User: The target is a bacterial acylphosphatase.

Target sequence: MNERLEATVSGRVQLVMYRDFVQRKASGLKLTGFVKNIPDGTVRVVAEGSRESLERLLARLHKGSLLSKVDTVSPSWHPATGEFMKFVIAYE

Starting binder sequence: GIDLKKMSKKVKKILKDPKSPKALKEVIKVYAEFIAYLDDNKGSISPKTFKAFDKVMDKYYKLYKKATTPEELVRFYGGVFNELRKILEANQ

Computed backbone of the complex, before any changes:
């Protein structure tokens, strides 16, 4: 049964390869969706898949990549839409 | 493993012409490869070295968090690579 995680991540999370980190982890967990830089300096993550894989992704979002410094992760949970084919880095 | 000397030569060439149409893509590739190396070897990197990395990241992030031009981003990625590489080599 697929669910949808939407999360906003704050901190030193842009320009530090954080989106690449998220994309690699989400793809390895067989999740679909996207990660995107937001102009206010945060990163938005939208992911769909099993609850178990989404919880693992959420834990990785809090840990962050090597040179990132994560301040907050603000998650929300929704029914999956099935709209995504893979996990991508989105621009704009 | 990783050839830091070859990477350093590439970044030096890129920084001589940071407005080149390919400069940003090329420096991001070197930066990403270097970050992957650090992540693969994080168990052999001392806490003192990570603390020094964090100081560099804080400095460069404050300077470039509002960067919008390709040249500014080239200088961010190239500068960070050079400073982190120097710290890594000095603490080996």
């Amino acid at each position: 049964m697929n669910e949808r995680l939407e999360a906003t991540v704050s901190g030193r999370v842009q320009l530090v390869m954080y989106r690449d980190f998220v994309q690699r982890k989400a793809s390895g967990l067989k999740l679909t969706g996207f990660v995107k830089n937001i102009p206010d300096g945060t990163v938005r993550v939208v992911a769909e898949g099993s609850r178990e894989s989404l919880e693992r992704l959420l834990a990785r979002l809090h840990k962050g990549s090597l040179l990132s410094k994560v301040d907050t992760v603000s998650p929300s949970w929704h029914p999956a839409t099935g709209e995504f084919m893979k996990f991508v880095i989105a621009y704009e | 493993g990783i050839d830091l000397k070859k990477m350093s030569k590439k970044v030096k060439k890129i920084l001589k012409d940071p407005k080149s149409p390919k400069a940003l893509k090329e420096v991001i590739k070197v930066y990403a490869e270097f970050i992957a190396y650090l992540d693969d070897n994080k168990g052999s990197i001392s806490p003192k070295t990570f603390k020094a990395f964090d100081k560099v990241m804080d400095k460069y992030y404050k300077l470039y968090k509002k960067a919008t031009t390709p040249e500014e981003l080239v200088r961010f990625y190239g500068g960070v690579f050079n400073e982190l590489r120097k710290i890594l080599e000095a603490n080996q």

Advisor: All structures and binding changes here are computed by a model that predicts and rates each variant's interface; none is measured.

User: What does L38→F + F50→Y do to the binder in the first trial?

Advisor: The pair is predicted to be harmless, with no real gain, so the starting design remains the current lead. Both positions rest against the target's L66 before and after, which suggests some freedom in the side chains around that leucine.

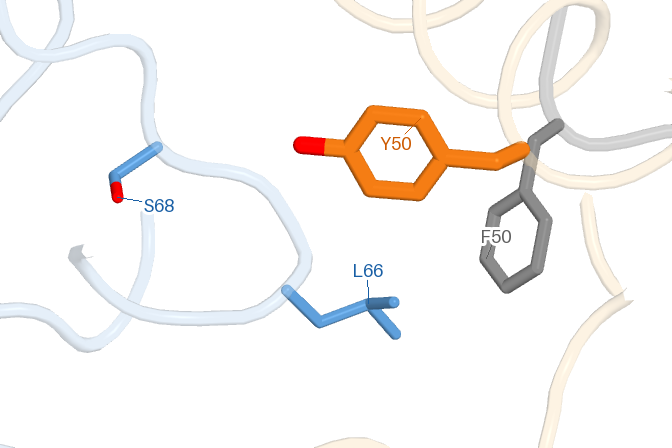
F50→Y near target L66 and S68, with the old side chain gray, the new one orange and the target's residues blue. The close-ups each come from a single predicted structure, whose polar contacts are dashed; the description keeps to bonds found in a majority of the models.

User: What about Y31→N + A32→I?

Advisor: Predicted binding is about the same, and neither substitution is kept. The short N31 gives up most of tyrosine's contact with target M17, while I32 packs against it where alanine only grazed it. One change may offset the other.

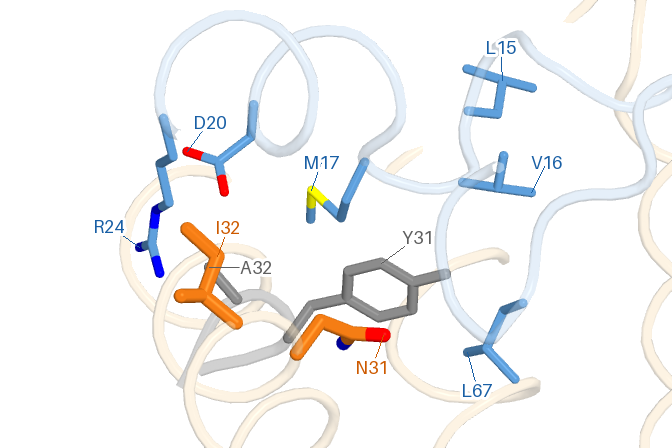
Y31→N + A32→I with target L15, M17 and D20.

User: And A32→S + Y61→W?

Advisor: The calculation has no preference, so the current lead stands. Serine, like alanine, hardly reaches target M17. W61 preserves the packing on target R12 and hydrogen-bonds to the backbone of target Q14, so a larger aromatic ring appears to fit.

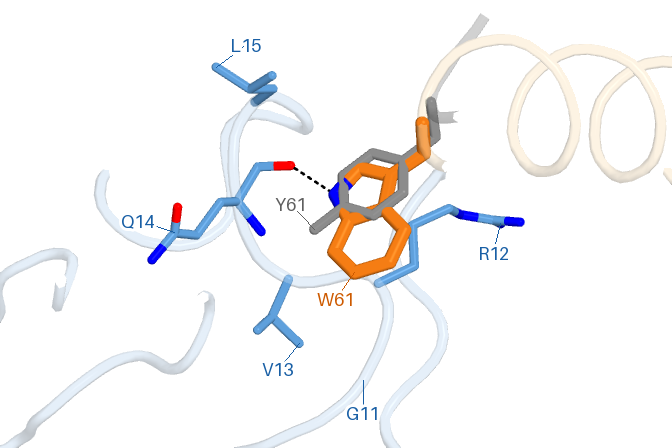
Y61→W beside target R12, Q14 and L15.

User: How does F53→I + L73→F fare?

Advisor: The modelled interface holds level, and the pair is set aside. I53 largely withdraws from target L67, whereas F73 makes fuller contact with target L15 than leucine did. This looks like a trade of one nonpolar contact for another.

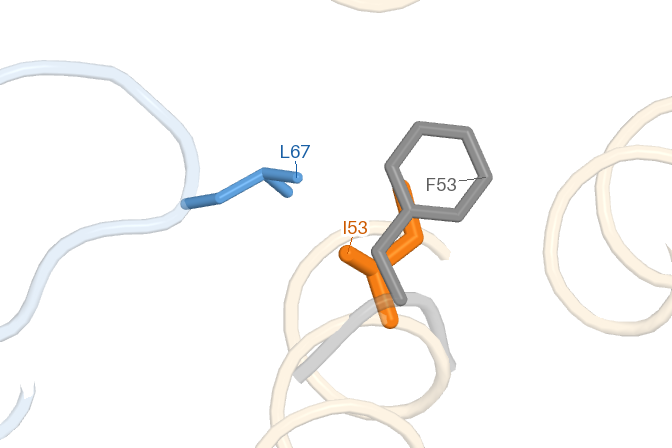
F53→I beside target L67.

User: What happens with M57→W + Y61→W?

Advisor: This variant is a far poorer predicted binder and is dropped. The model cannot place it reliably, so its contacts are unknown. In the current lead, M57 lies against target R12 and L67. Since W61 was tolerated earlier, a bulky tryptophan at 57 may crowd that space.

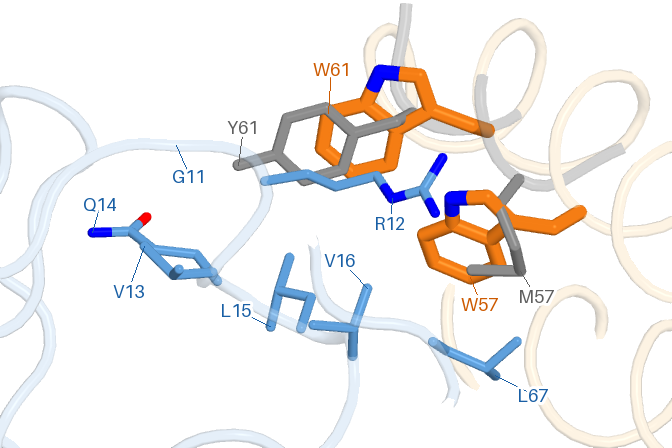
M57→W + Y61→W with target R12, Q14 and L67.

User: What about A32→Y + Y61→G + Y77→F?

Advisor: The calculation strongly disfavors the set, and it is not kept. No dependable pose emerges. Glycine removes the ring that lay on target R12 and Q14 and tends to destabilize helices, making it a plausible cause, though the other substitutions could contribute.

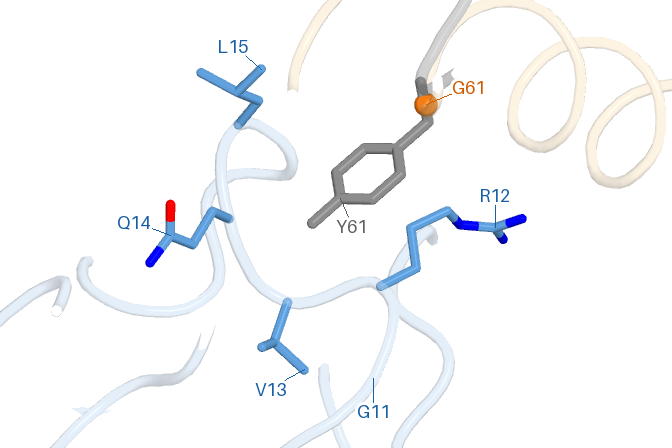
Y61→G, laid onto the earlier design's pose, near target R12 and Q14.

User: And M57→I + Y61→W + Y77→I?

Advisor: Together they are predicted to impair binding, so the starting design stays. The placement is again uncertain, leaving no new contacts to explain the result. With W61 already tolerated, suspicion falls on losing Y77's ring against target L15, reshaping position 57, or the combination.

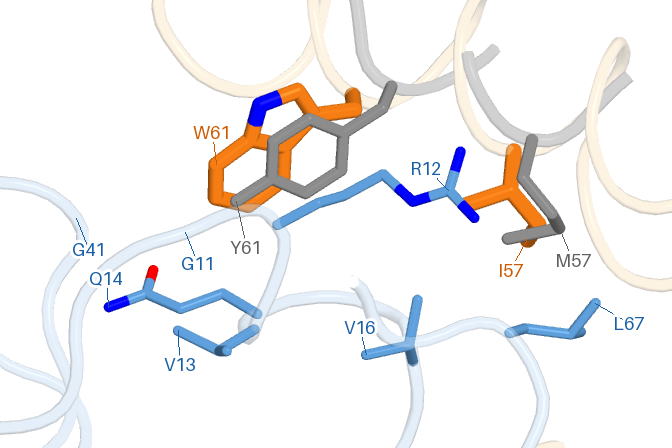
Y61→W + M57→I with target R12, Q14, V16 and L67.

User: What does A32→K + F53→Y do?

Advisor: It makes little predicted difference and is not carried forward. K32 lies along target M17 and forms a salt bridge with target D20, and binder I45 meets target L66. However, Y53 loses phenylalanine's contact with target L67, possibly cancelling those gains.

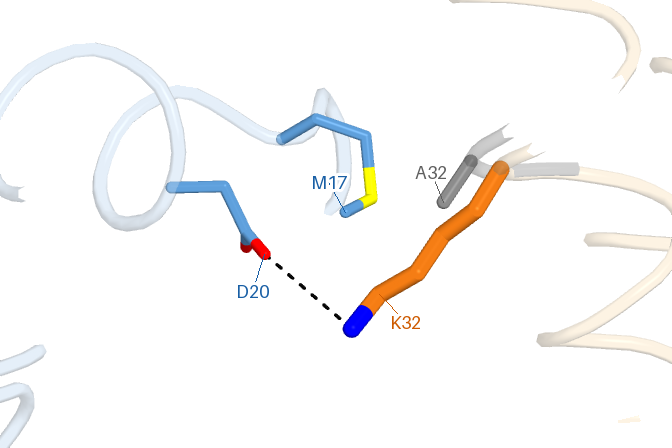
A32→K beside target M17 and D20.

User: How about Y61→W + A67→V?

Advisor: This trial is predicted to be harmless, leaving the current lead in place. Tryptophan covers target R12 and Q14 as tyrosine did. The binder's position 67 sits in a loop and makes no lasting target contact with either side chain.

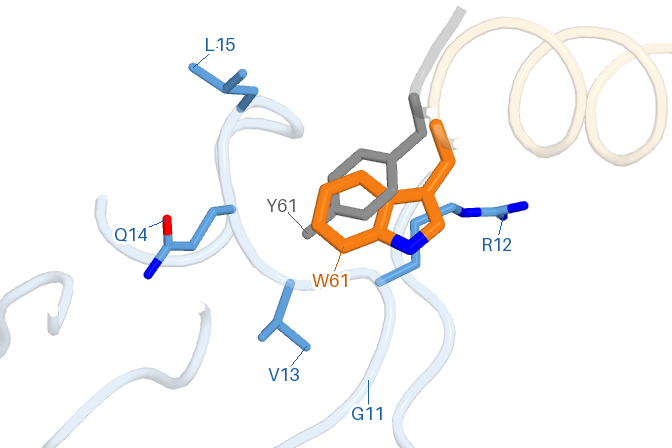
Y61→W alongside target R12 and Q14.

User: What comes of D39→E + D54→H?

Advisor: The modelled interface improves, and this variant becomes the current lead. On helix 2, D39 only brushed target L66, while the longer E39 packs against it and hydrogen-bonds to its backbone. On helix 3, D54's salt bridges to target R12 and K69 give way to H54's hydrogen bonds with target R12 and the L66 backbone, plus packing on target L67. Binder D58 also loses its bridge to target K69. A closer fit to this target loop may outweigh the lost charge pairs, but neither substitution can be credited alone.

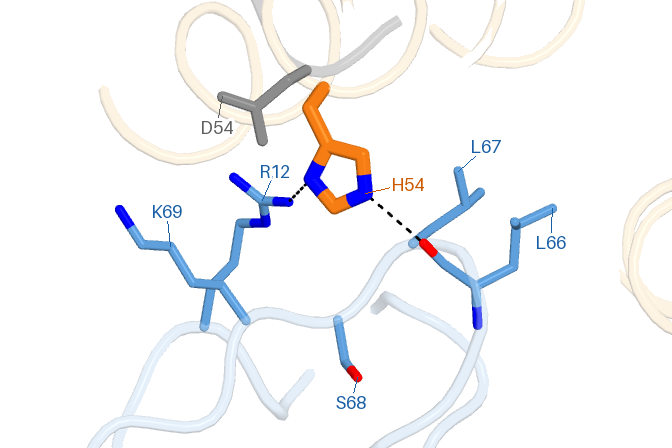
D54→H among target R12, L66, L67 and K69.

User: From there, what does D58→E + Y61→F + G79→A do?

Advisor: It is predicted to be harmful and is discarded. E58 retains the salt bridge to target R12, and position 79 stays off the interface. F61 still meets target R12 but loses both the packing and the backbone hydrogen bond at target Q14, hinting that tyrosine's hydroxyl is useful there.

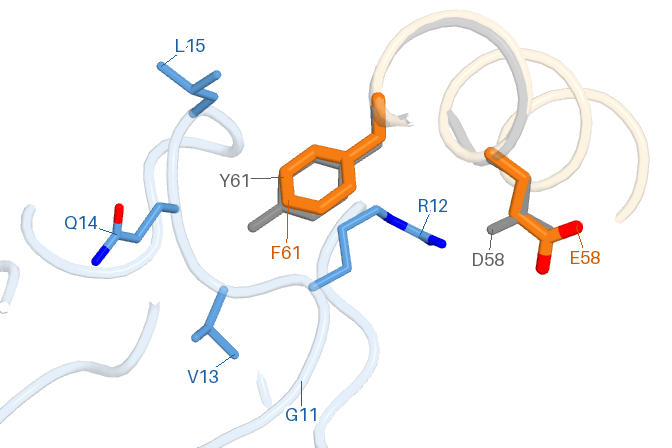
Y61→F + D58→E with target R12 and Q14.

User: And I35→Y + D40→Y + Y77→F?

Advisor: The modelled interface deteriorates, so none is kept. Y35 stays on target M17 but trades target L67 for S65 and L66, bonding to the L66 backbone while binder E39 loses its own bond there. Y40 makes no stable contact, and F77 sits more firmly on target L15. The large ring at 35 may disrupt its neighbors' fit.

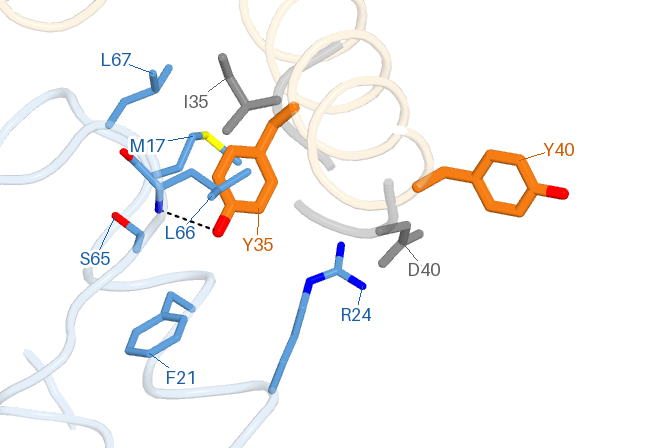
I35→Y + D40→Y with target M17, R24, S65, L66 and L67.

User: What about Y31→N + D40→N?

Advisor: The result is a poorer predicted binder, and the current lead holds. In that lead, Y31 packs against target M17 and hydrogen-bonds to the backbone of target L15. N31 does neither, probably because it is too short. Position 40 has no consistent contact either way. When N31 was tolerated earlier, I32 accompanied it and may have compensated.

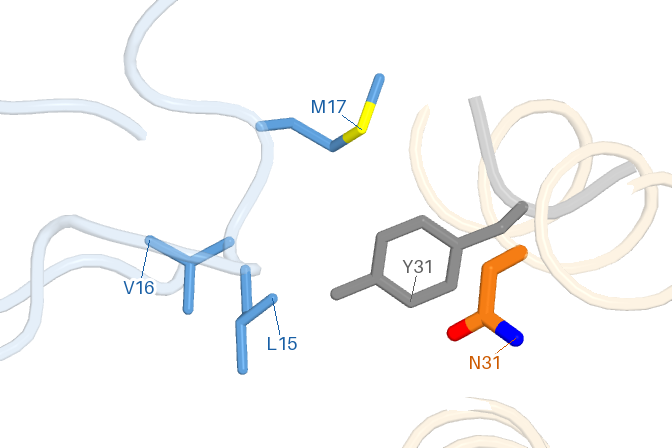
Y31→N near target L15, V16 and M17.

User: How does Y61→W + A67→I turn out?

Advisor: Predicted binding is essentially unchanged, and the pair is not adopted. W61 stays against target R12 and Q14, though without tyrosine's backbone hydrogen bond; its broader ring may make up for that. Binder I67 does not engage the target.

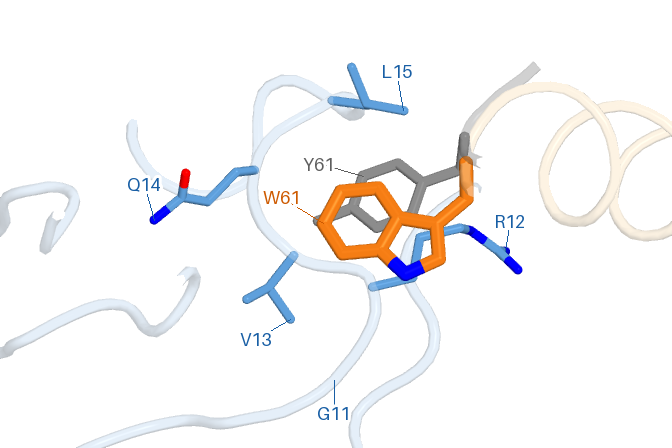
Y61→W next to target R12, Q14 and L15.

User: What happens with F50→I + F76→I?

Advisor: The pair is favored by the calculation and joins the current lead. I50 keeps phenylalanine's contact with target L66, and I76 does the same at target L15. Elsewhere, binder H54 adds a backbone hydrogen bond to target R12 and binder M57 reaches target L15. Binder K42 replaces L38 and I45 against target L66, while binder Y61 loses its hydrogen bond. The smaller side chains may let the helices settle differently, though the mixed contacts leave the cause uncertain.

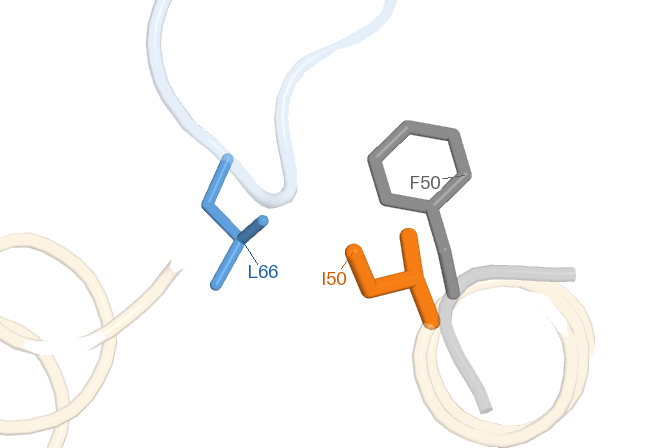
F50→I beside target L66.

User: And A36→D + H54→K?

Advisor: These are predicted to impair binding and are left out. K54 only skims target R12 and L66, losing histidine's hydrogen bonds and its packing on target L67. D36 gains a salt bridge to target R24 but approaches the like-charged target D20. Either the lost network or the repulsion could be responsible.

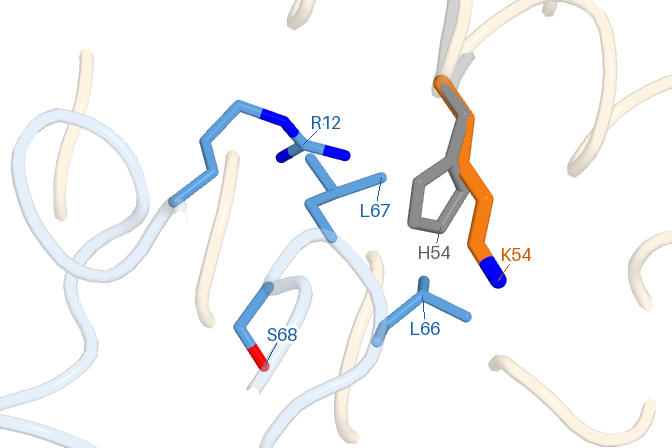
H54→K with target R12, L66 and L67.

User: What does D40→L + F53→Y + I76→R do?

Advisor: The modelled interface deteriorates sharply, so the current lead is unchanged. D40 now pairs with target R24, a salt bridge that leucine cannot make. The charged R76 abandons isoleucine's nonpolar contact with target L15. Y53 remains against target L67, so the other two substitutions seem likelier causes.

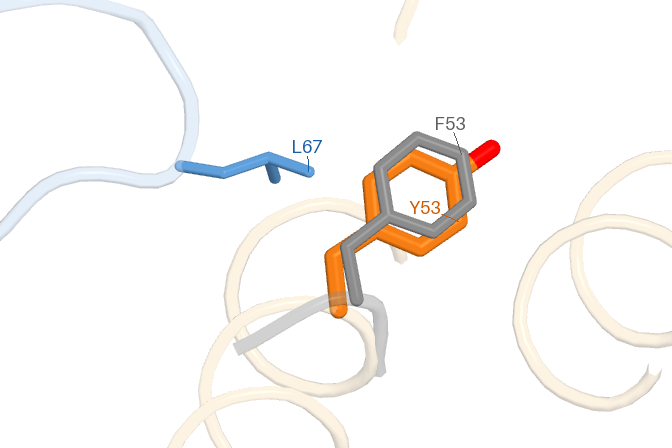
F53→Y beside target L67.

User: How about Y60→H + Y64→L?

Advisor: This pair is predicted to be very harmful and is rejected. Binder position 60 scarcely reaches target L15 in either form. L64 still touches that leucine but loses tyrosine's hydrogen bond and packing with target Q14, and binder I76 slips off target L15. The contacts point toward position 64, although the trial does not isolate it.

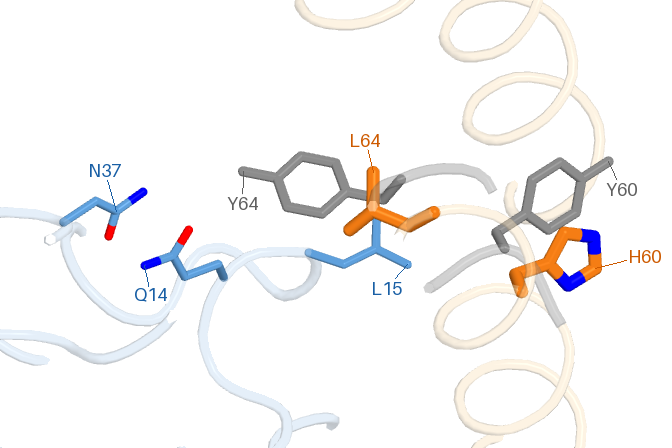
Y64→L + Y60→H with target Q14, L15 and N37.

User: What comes of Y31→Q + M57→I + Y61→W?

Advisor: The set is predicted to improve binding and is carried forward. Q31 preserves the packing on target M17 and the hydrogen bond to the target's L15 backbone, plausibly because glutamine reaches farther than asparagine. I57 keeps target R12 and L67 while exchanging L15 for V16, and W61 retains tyrosine's partners. The binder's I35, D58 and Y77 gain contacts with target V16, K69 and M17, respectively. The credit belongs to the group. I57 and W61 were disfavored alongside Y77→I, which casts suspicion on that substitution, though the surrounding design also differed.

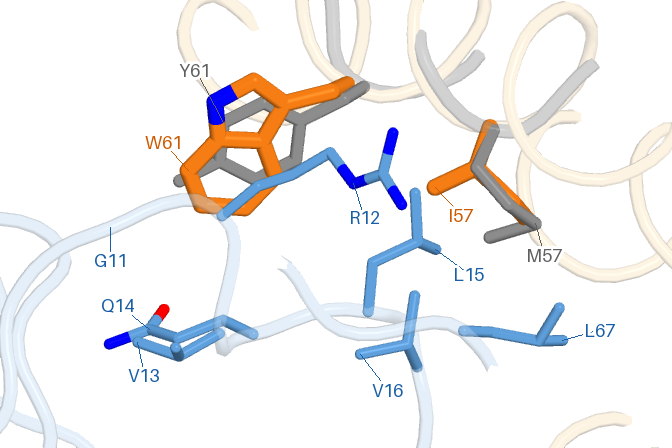
Y61→W + M57→I with target R12, Q14, L15, V16 and L67.

User: Which design comes out best overall?

Advisor: That latest variant, a far better predicted binder than the start. It carries Y31→Q + D39→E + F50→I + D54→H + M57→I + Y61→W + F76→I.

Final sequence: GIDLKKMSKKVKKILKDPKSPKALKEVIKVQAEFIAYLEDNKGSISPKTIKAFHKVIDKYWKLYKKATTPEELVRIYGGVFNELRKILEANQ

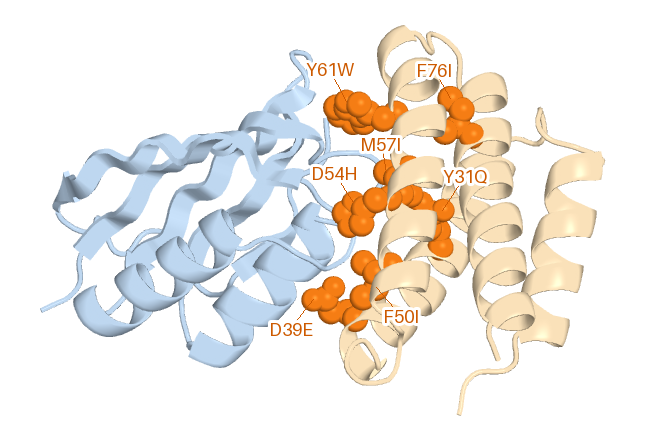
The final complex, with the target pale blue, the binder pale orange and side chains that differ from the start as orange spheres.

User: What does this target want from a binder?

Advisor: The predictions favor nonpolar cover for two target loops, one bearing L15, V16 and M17, the other L66 and L67. The binder supplies it with isoleucines at 35, 50, 57 and 76 and rings at 53 and 77.

Around that core, they favor polar groups with enough reach: binder Q31 to the target's L15 backbone, binder E39 and H54 to its L66 backbone, and binder Y64 to its Q14. Target R12 is met by binder H54, D58 and a tryptophan or tyrosine at 61, while binder D40 pairs with target R24.

Because substitutions came in groups, the warnings are inferences. The predictions argue against bulky rings at binder positions 35 and 57, glycine or phenylalanine at 61, lysine at 54, leucine at 64, arginine at 76, and shortening 31 to asparagine without replacing its contact with target M17.